Researcher: The target is the tRNA threonylcarbamoyladenosine biosynthesis protein TsaE, from Gammaproteobacteria.

Target sequence: MSRPGFFLADAEATERAGAALAQCPGLKQVRQIHLQGDLGAGKTTLVRGLLHALGHRGTVRSPTYTLLEPYELPGLTVLHFDLYRVADPEELEYLGVREQSDARTLWLVEWPDRGAGWLPAPELVASLRQDGDGRRLSFSGPQAGTISAQMGDF

Starting minibinder: NRLKREVRRIFRRIFERIKRANSATLKIQRTTTSEEVKEAAHALRYALRMAYRSARRAYKALMRALSQ

Predicted starting complex, target first:
């Protein structure tokens, strides 16, 4: 019985998955990625791999307290959200980010359910769950088929 | 009533000013090369989040009281 998604043996594999995602041509059609998974599932590690592959040098930490961390990259702005501490989506109105988002802006949203009703619909949902001693990354949403095919071996 | 209209008008201005301050701080954070300025912007954005939450809470409580 085959299992959907990609097995990730460790954190290095999770970072490589983020890098592979960054290299997918289909990513250009994605404005919103929702990241699902429990605490410690590897969401921020995936984001780190992606940001490093897009050219960010330096640390990548989840912005739990400020809700949002921007990254200015060549030809692309990435907005990394962590909504873990959000109790009411109305709290997000002060961010003003809808006015800041355009075709060259990519949202990476950890804990997207906490922003339900406020967040735009994602083109891609990346889910990380425990799979034995490792993790399994799977995709859903309108671009999932394209991205899954483009991820290849990593 | 008129009092409720006044309260809504006042708080709308407060919310808009906090939003503008956050947007300006984000712009500074996005464009600076100074790590010191980035850390200060990060701290200010956290303070603005707390101010927004407090203002929202106060507004809801006052509007509830005026509806009785």
């Amino acid at each position: 019985m085959s299992r959907p998604g990609f097995f990730l043996a460790d954190a290095e594999a999770t970072e490589r998955a983020g890098a592979a995602l960054a290299q997918c041509p289909g990513l250009k059609q994605v404005r919103q990625i929702h990241l699902q998974g429990d605490l410690g599932a590897g969401k921020t590690t995936l984001v780190r791999g992606l940001l490093h592959a897009l050219g960010h040098r330096g640390t990548v930490r989840s912005p739990t307290y400020t809700l949002l961390e921007p990254y200015e990259l060549p030809g692309l702005t990435v907005l990394h959200f962590d909504l873990y501490r959000v109790a009411d989506p109305e709290e997000l109105e002060y961010l003003g980010v809808r006015e800041q988002s355009d075709a060259r802006t990519l949202w990476l949203v950890e804990w997207p359910d906490r922003g339900a009703g406020w967040l735009p619909a994602p083109e891609l949902v990346a889910s990380l769950r425990q799979d034995g001693d490792g993790r399994r990354l799977s995709f859903s949403g309108p671009q999932a088929g394209t991205i899954s095919a483009q991820m290849g071996d990593f | 009533n008129r009092l409720k209209r006044e309260v809504r008008r006042i708080f709308r201005r407060i919310f808009e000013r906090i939003k503008r301050a956050n947007s300006a701080t984000l712009k500074i954070q996005r464009t600076t090369t100074s790590e010191e300025v980035k850390e200060a912007a990060h701290a200010l954005r956290y303070a603005l989040r707390m101010a927004y939450r407090s203002a929202r809470r106060a507004y809801k409580a006052l509007m509830r009281a005026l509806s009785q």

Every structure and binding outcome here comes from prediction, not measurement.

What does R30K, in the binder's first helix, do?

Modeller: It is predicted to boost binding greatly. The arginine forms a salt bridge with target E72, whereas the lysine hydrogen-bonds to both the side chain and backbone of target Q100, still resting against P70. The shorter side chain may fit better here, though contacts also shift elsewhere, with binder F15 settling against target Y94. This mutant becomes the template, the best design so far, on which further mutations are made.

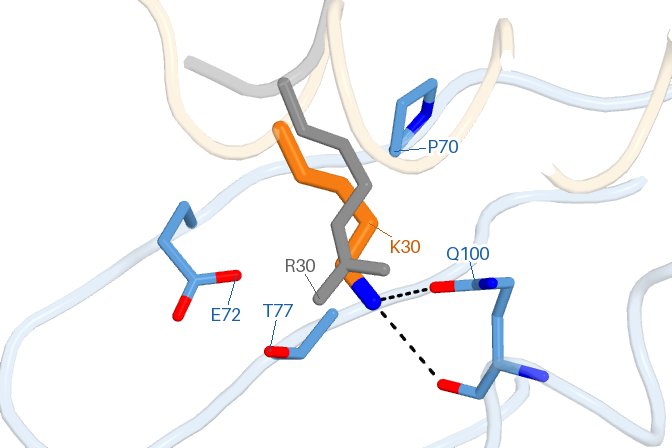
R30K beside target P70, E72, T77 and Q100, with the old side chain gray, the new one orange and target residues blue. Only one of the repeated predictions is pictured each time, with dashes for its possible hydrogen bonds; the text counts only contacts that most of the models share.

Researcher: How does E16Q/S23Q/H42D/R49E, spanning both helices, compare?

Modeller: Predicted binding is reduced, so the template stays. Binder R49 hydrogen-bonds to the backbone of target Y65 and R85 and pairs with E91. Glutamate gives those up, though it pairs with target R85. Binder D42 also puts a negative charge near target E69. Adding acids to this acidic surface probably hurts, but no single mutation can be blamed.

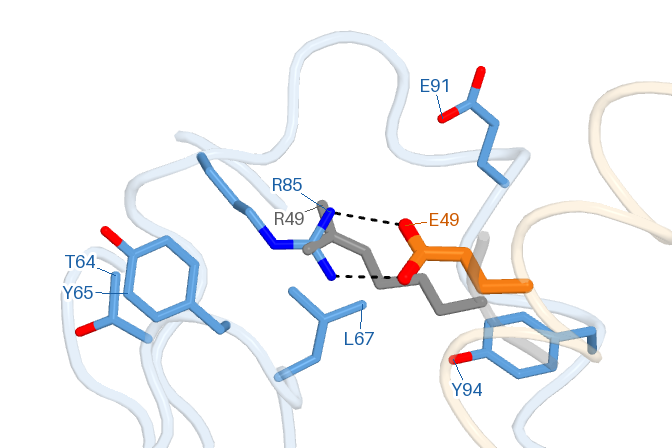
R49E among target Y65, L67, R85, E91 and Y94.

Researcher: What about H42R/A58I, in the second helix?

Modeller: That mutant is superior by the score and becomes the template. Histidine lies against target T66 and hydrogen-bonds to E69, while arginine makes a salt bridge with E69. Binder position 58 has no consistent target contact before or after. The charge pair is the likelier explanation, although the two mutations are not separated.

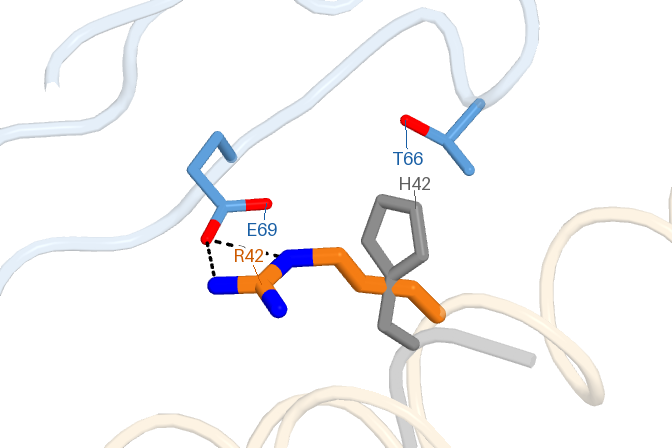
H42R with target T66 and E69.

Researcher: And R49G, further along that helix?

Modeller: It is predicted to diminish binding and is dropped. The arginine's hydrogen bond to the backbone of target Y65, packing against L67 and salt bridge with E91 all go, and glycine only grazes target Y94. The long, positive side chain seems to matter here, and glycine may also loosen the helix.

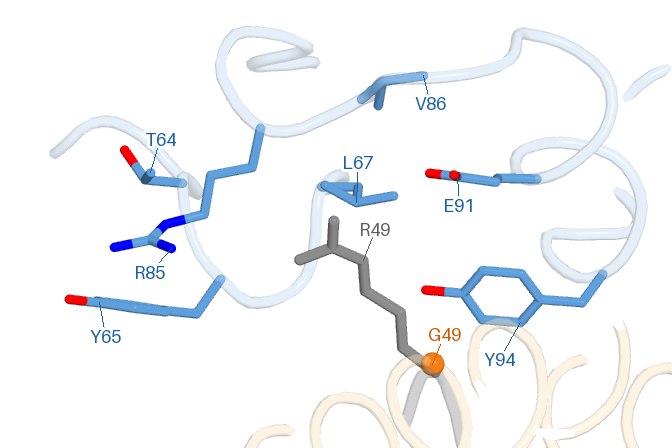
R49G amid target Y65, L67, R85, E91 and Y94.

Researcher: What happens with E16V/K30W/Y46L/R56Y, across both helices?

Modeller: Predicted binding is sharply reduced, and the template stands. Binder W30 lies against target P70, E72 and L79 but lacks the lysine's hydrogen bonds to Q100. Binder Y56 trades a salt bridge with target E90 for packing there and a hydrogen bond to D88, and binder R49 loses its pairing with target E91. Binder L46 still meets target Y65, and V16 makes no lasting contact. Packing appears to be a poor substitute for the lost polar interactions.

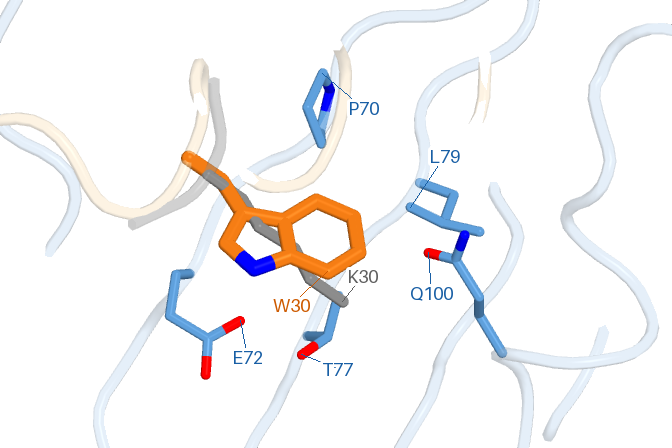
K30W next to target P70, E72, L79 and Q100.

Researcher: How does F15Y/I18P, in the first helix, fare?

Modeller: It is inferior by the score and is not kept. Either ring at binder position 15 rests on target Y94, and position 18 only brushes that residue before and after. The contacts do not explain the decline. Proline lacks the backbone hydrogen-bond donor a helix needs, so distortion is a plausible cause.

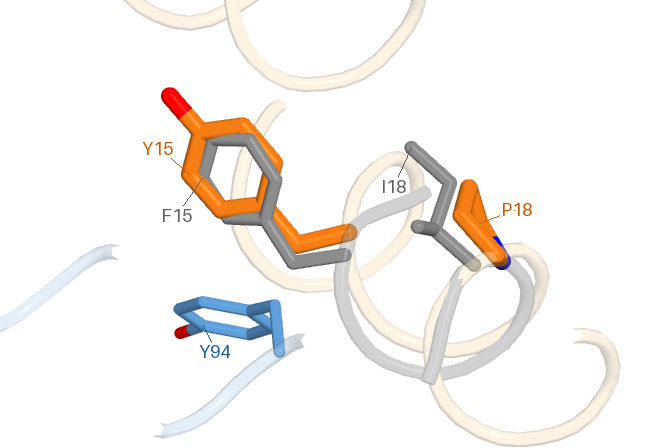
F15Y and I18P beside target Y94.

Researcher: What comes of N22Q/K30R/Y46A/R56K, with two mutations in each helix?

Modeller: Predicted binding is improved, making this the template. The restored R30 now combines a salt bridge to target E72 with hydrogen bonds to T77 and to the side chain and backbone of Q100. Binder Q22 stays against target L95 but loses a hydrogen bond to the backbone of Y94. Binder A46 gives up most contact with target Y65, and K56 keeps the salt bridge to target E90.

The richer network at position 30 may help, but the credit belongs to the whole set. Lysine is far superior by the score in the starting design, so arginine's value may depend on its surroundings.

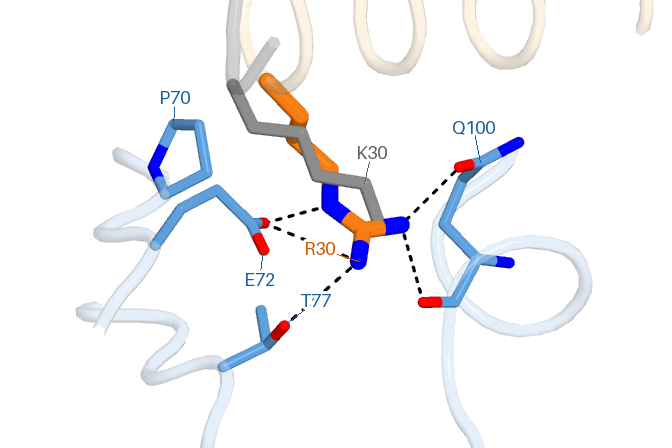
K30R with target P70, E72, T77 and Q100.

Researcher: What about the first-helix neighbours Q29E/R30F?

Modeller: The pair is predicted to diminish binding severely and is discarded. Binder Q29 hydrogen-bonds to target E69, whereas glutamate sets a like charge beside it. Binder F30 covers target P70, E72 and T77 but cannot supply the arginine's salt bridge or hydrogen bonds. Binder L26 also slips off target L68. Repulsion and lost polar contacts could both contribute.

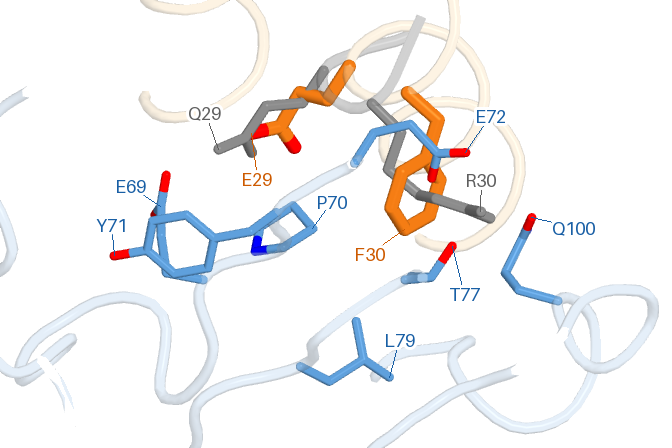
Q29E and R30F near target E69, P70, E72, T77 and Q100.

Researcher: And A55S/K60R, in the second helix?

Modeller: Predicted binding is essentially unchanged, so the template stays. Binder position 55 has no steady partner on the target either way. Binder R60 turns a glancing contact with target D88 into a salt bridge, perhaps too exposed to water to add much.

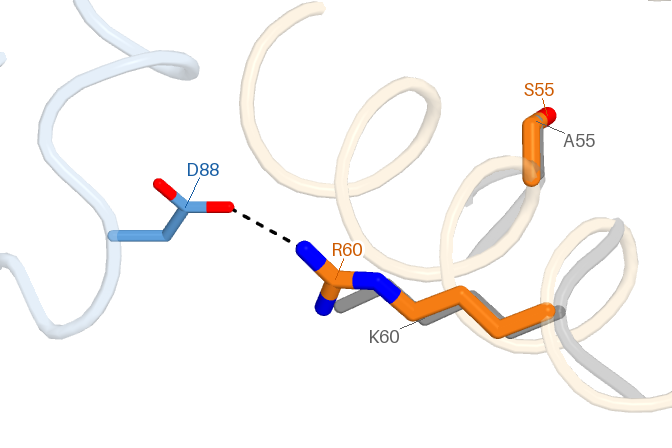
A55S and K60R with target D88.

Researcher: How does F15K/K19R/R42H/A46D, across both helices, compare?

Modeller: This mutant is inferior by the score and is set aside. Binder K15 gains a salt bridge with target E90, and R19 pairs with target E99 in place of E93. However, binder H42 has only a hydrogen bond to target E69 where arginine has a salt bridge, while D46 stays marginal. Binder R30 loses some contacts too, and R53 replaces R49 in pairing with target E91. Undoing H42R may contribute, but its effect is not isolated.

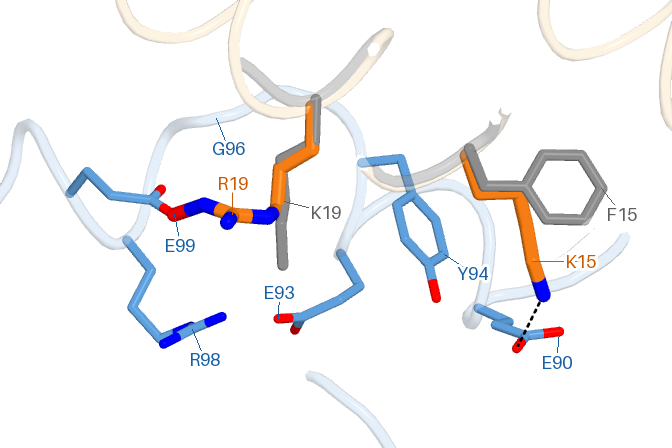
F15K and K19R among target E90, E93, Y94 and E99.

Researcher: What does F15R/R53G, one mutation per helix, do?

Modeller: It leaves predicted binding about the same, and neither mutation is kept. Binder R15 stays against target Y94, adding a hydrogen bond to it and a salt bridge with E90. Binder G53 loses the arginine's contact with target E91. The effects might cancel, or both might be small.

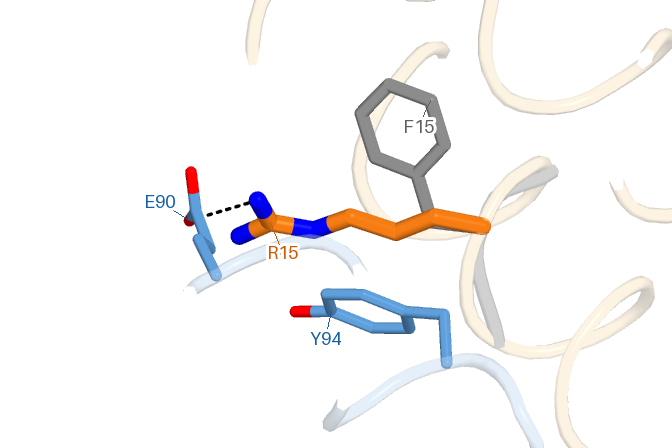
F15R beside target E90 and Y94.

Researcher: And F15Y alone?

Modeller: Predicted binding is effectively unchanged, as is the template. Tyrosine lies against target Y94 just as phenylalanine does. That points to the proline as the likely problem in F15Y/I18P.

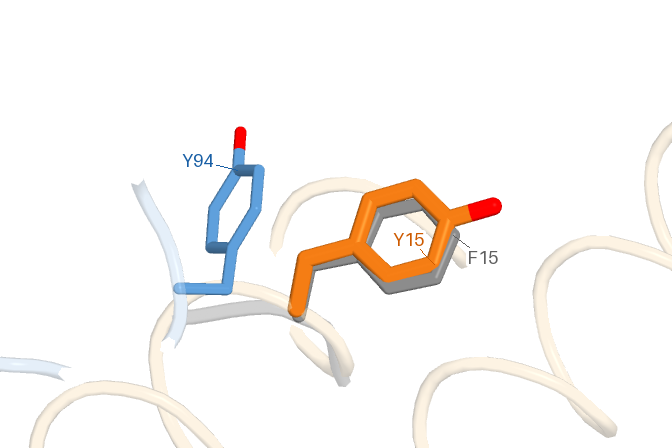
F15Y with target Y94.

Researcher: What about A46E, in the second helix?

Modeller: It is about level with the template by the score and is not adopted. Like alanine, glutamate only skims target Y65 and T66. An acid is probably tolerated here because it hardly engages the target.

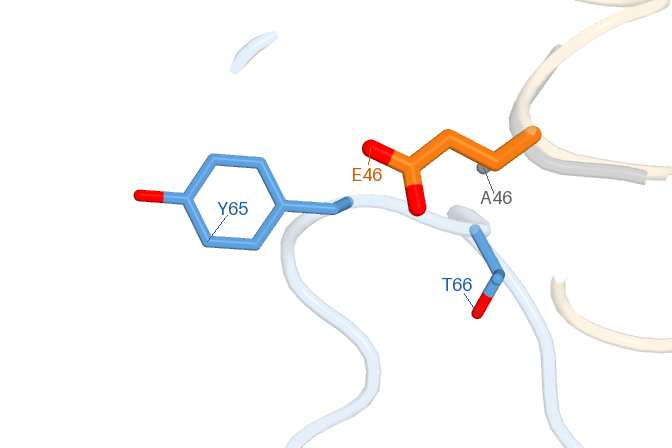
A46E near target Y65 and T66.

Researcher: How does R42K, in the same helix, fare?

Modeller: It is predicted to diminish binding, so arginine stays. Lysine preserves the salt bridge to target E69 but loses the packing against it. Positive charge alone seems insufficient, and arginine's broad, flat guanidinium group may fit this glutamate better.

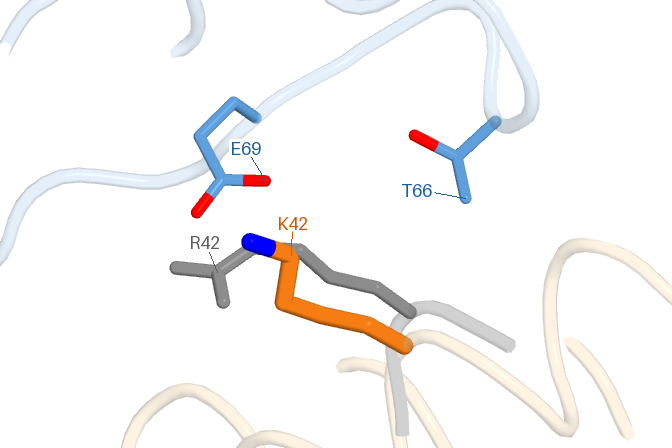
R42K beside target T66 and E69.

Researcher: And R53L, also in the second helix?

Modeller: Predicted binding is roughly unchanged, and the template remains. Arginine leans on target E91, which leucine scarcely reaches, and binder R49 loses its hydrogen bond to the backbone of target Y65. Together with F15R/R53G, this suggests that binder R53 contributes little.

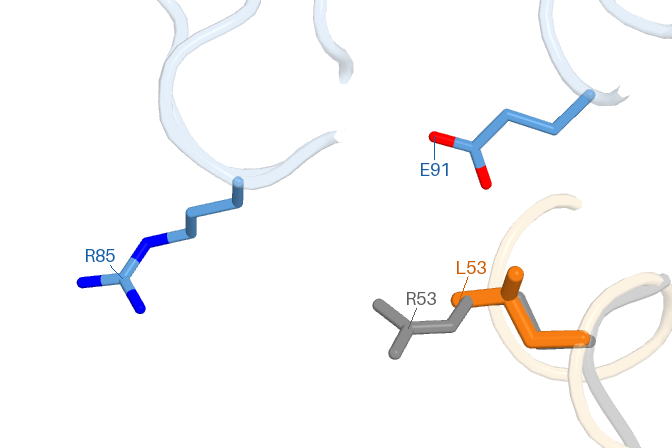
R53L with target R85 and E91.

Researcher: What happens with K19E/Q22M/R30H/R53Y, across both helices?

Modeller: The mutant is far inferior by the score and is dropped. It has no reliable predicted placement on the target, so its contacts are unknown. In the template, binder K19 pairs with target E93, Q22 meets target L95, R30 bonds to target E72, T77 and Q100, and R53 touches target E91. Reversing the charge at 19 and shortening 30 are plausible causes, though neither is isolated.

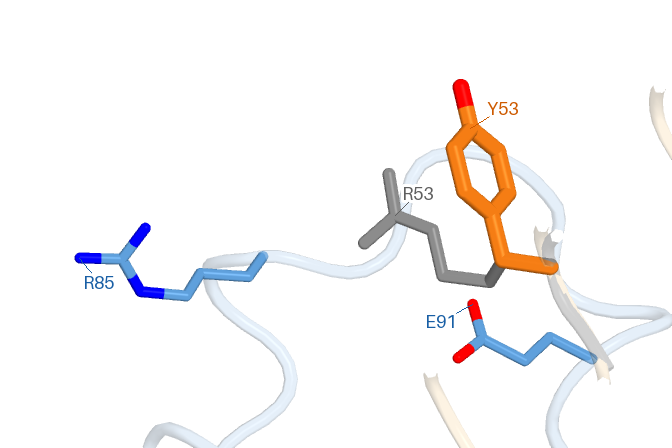
R53Y laid onto the template's pose, with target R85 and E91.

Researcher: What does K60R do by itself?

Modeller: Predicted binding is practically unchanged, so lysine stays. Arginine again forms a salt bridge with target D88, which lysine hardly contacts. An extra modelled charge pair need not make a better design.

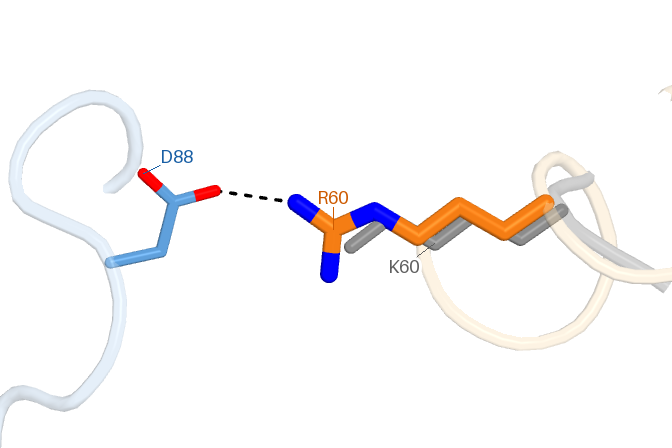
K60R next to target D88.

Researcher: How about L26N/A46W, one mutation in each helix?

Modeller: Predicted binding is greatly reduced, and the template is retained. The mutant cannot be placed on the target with confidence. Binder L26 normally nestles against target L68, P70 and Q100, a largely nonpolar patch that probably suits asparagine poorly. Tryptophan might also crowd target Y65 and T66, although the starting tyrosine fits there, so bulk alone is a doubtful explanation.

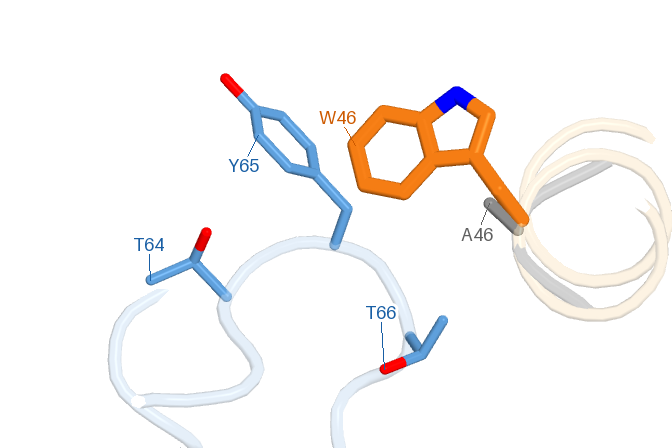
A46W laid onto the template's pose, with target T64, Y65 and T66.

Researcher: Which design is best overall?

Modeller: The current template, which carries N22Q/H42R/Y46A/R56K/A58I relative to the start, with position 30 back at arginine. It is far superior to the starting design by the score, and its interface is predicted with confidence.

Final sequence: NRLKREVRRIFRRIFERIKRAQSATLKIQRTTTSEEVKEAARALRAALRMAYRSAKRIYKALMRALSQ

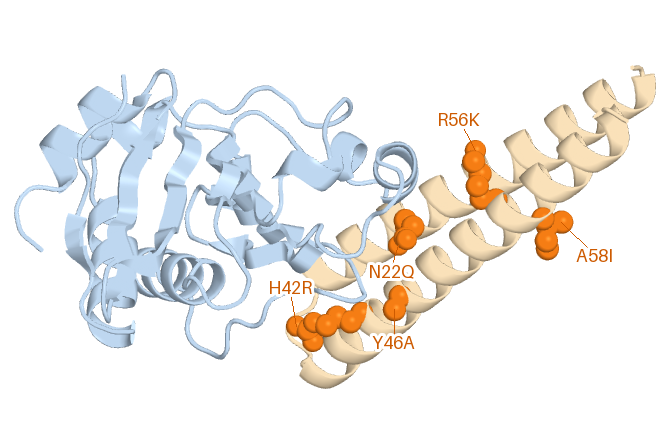
The whole final complex, with the target pale blue, the binder pale orange and side chains that differ from the start as orange spheres.

Researcher: What does this target want from a binder?

Modeller: The predictions favor two helices that offer positive, hydrogen-bonding side chains to an acidic surface, alongside some nonpolar packing. Facing the target strand from L68 to E72, they favor a binder with hydrophobic L26, neutral polar Q29, arginine or lysine at 30 reaching target Q100, and arginine at 42 against target E69. Binder R49 links the target loop around Y65 to E91. Single mutations support the choices at 30, 42 and 49, while those at 26 and 29 rest on combined mutants.

Along the target helix from E90 to L95, binder K19 and K56 supply salt bridges, and F15, Q22 and Y52 supply packing, though their individual worth is less clear. Binder positions 15, 46, 53 and 60 tolerate some variation.

The predictions argue against acids facing target E69, E91 or E93, aromatic rings at binder position 30, glycine at 49, and probably a polar residue at 26 or proline within the first helix.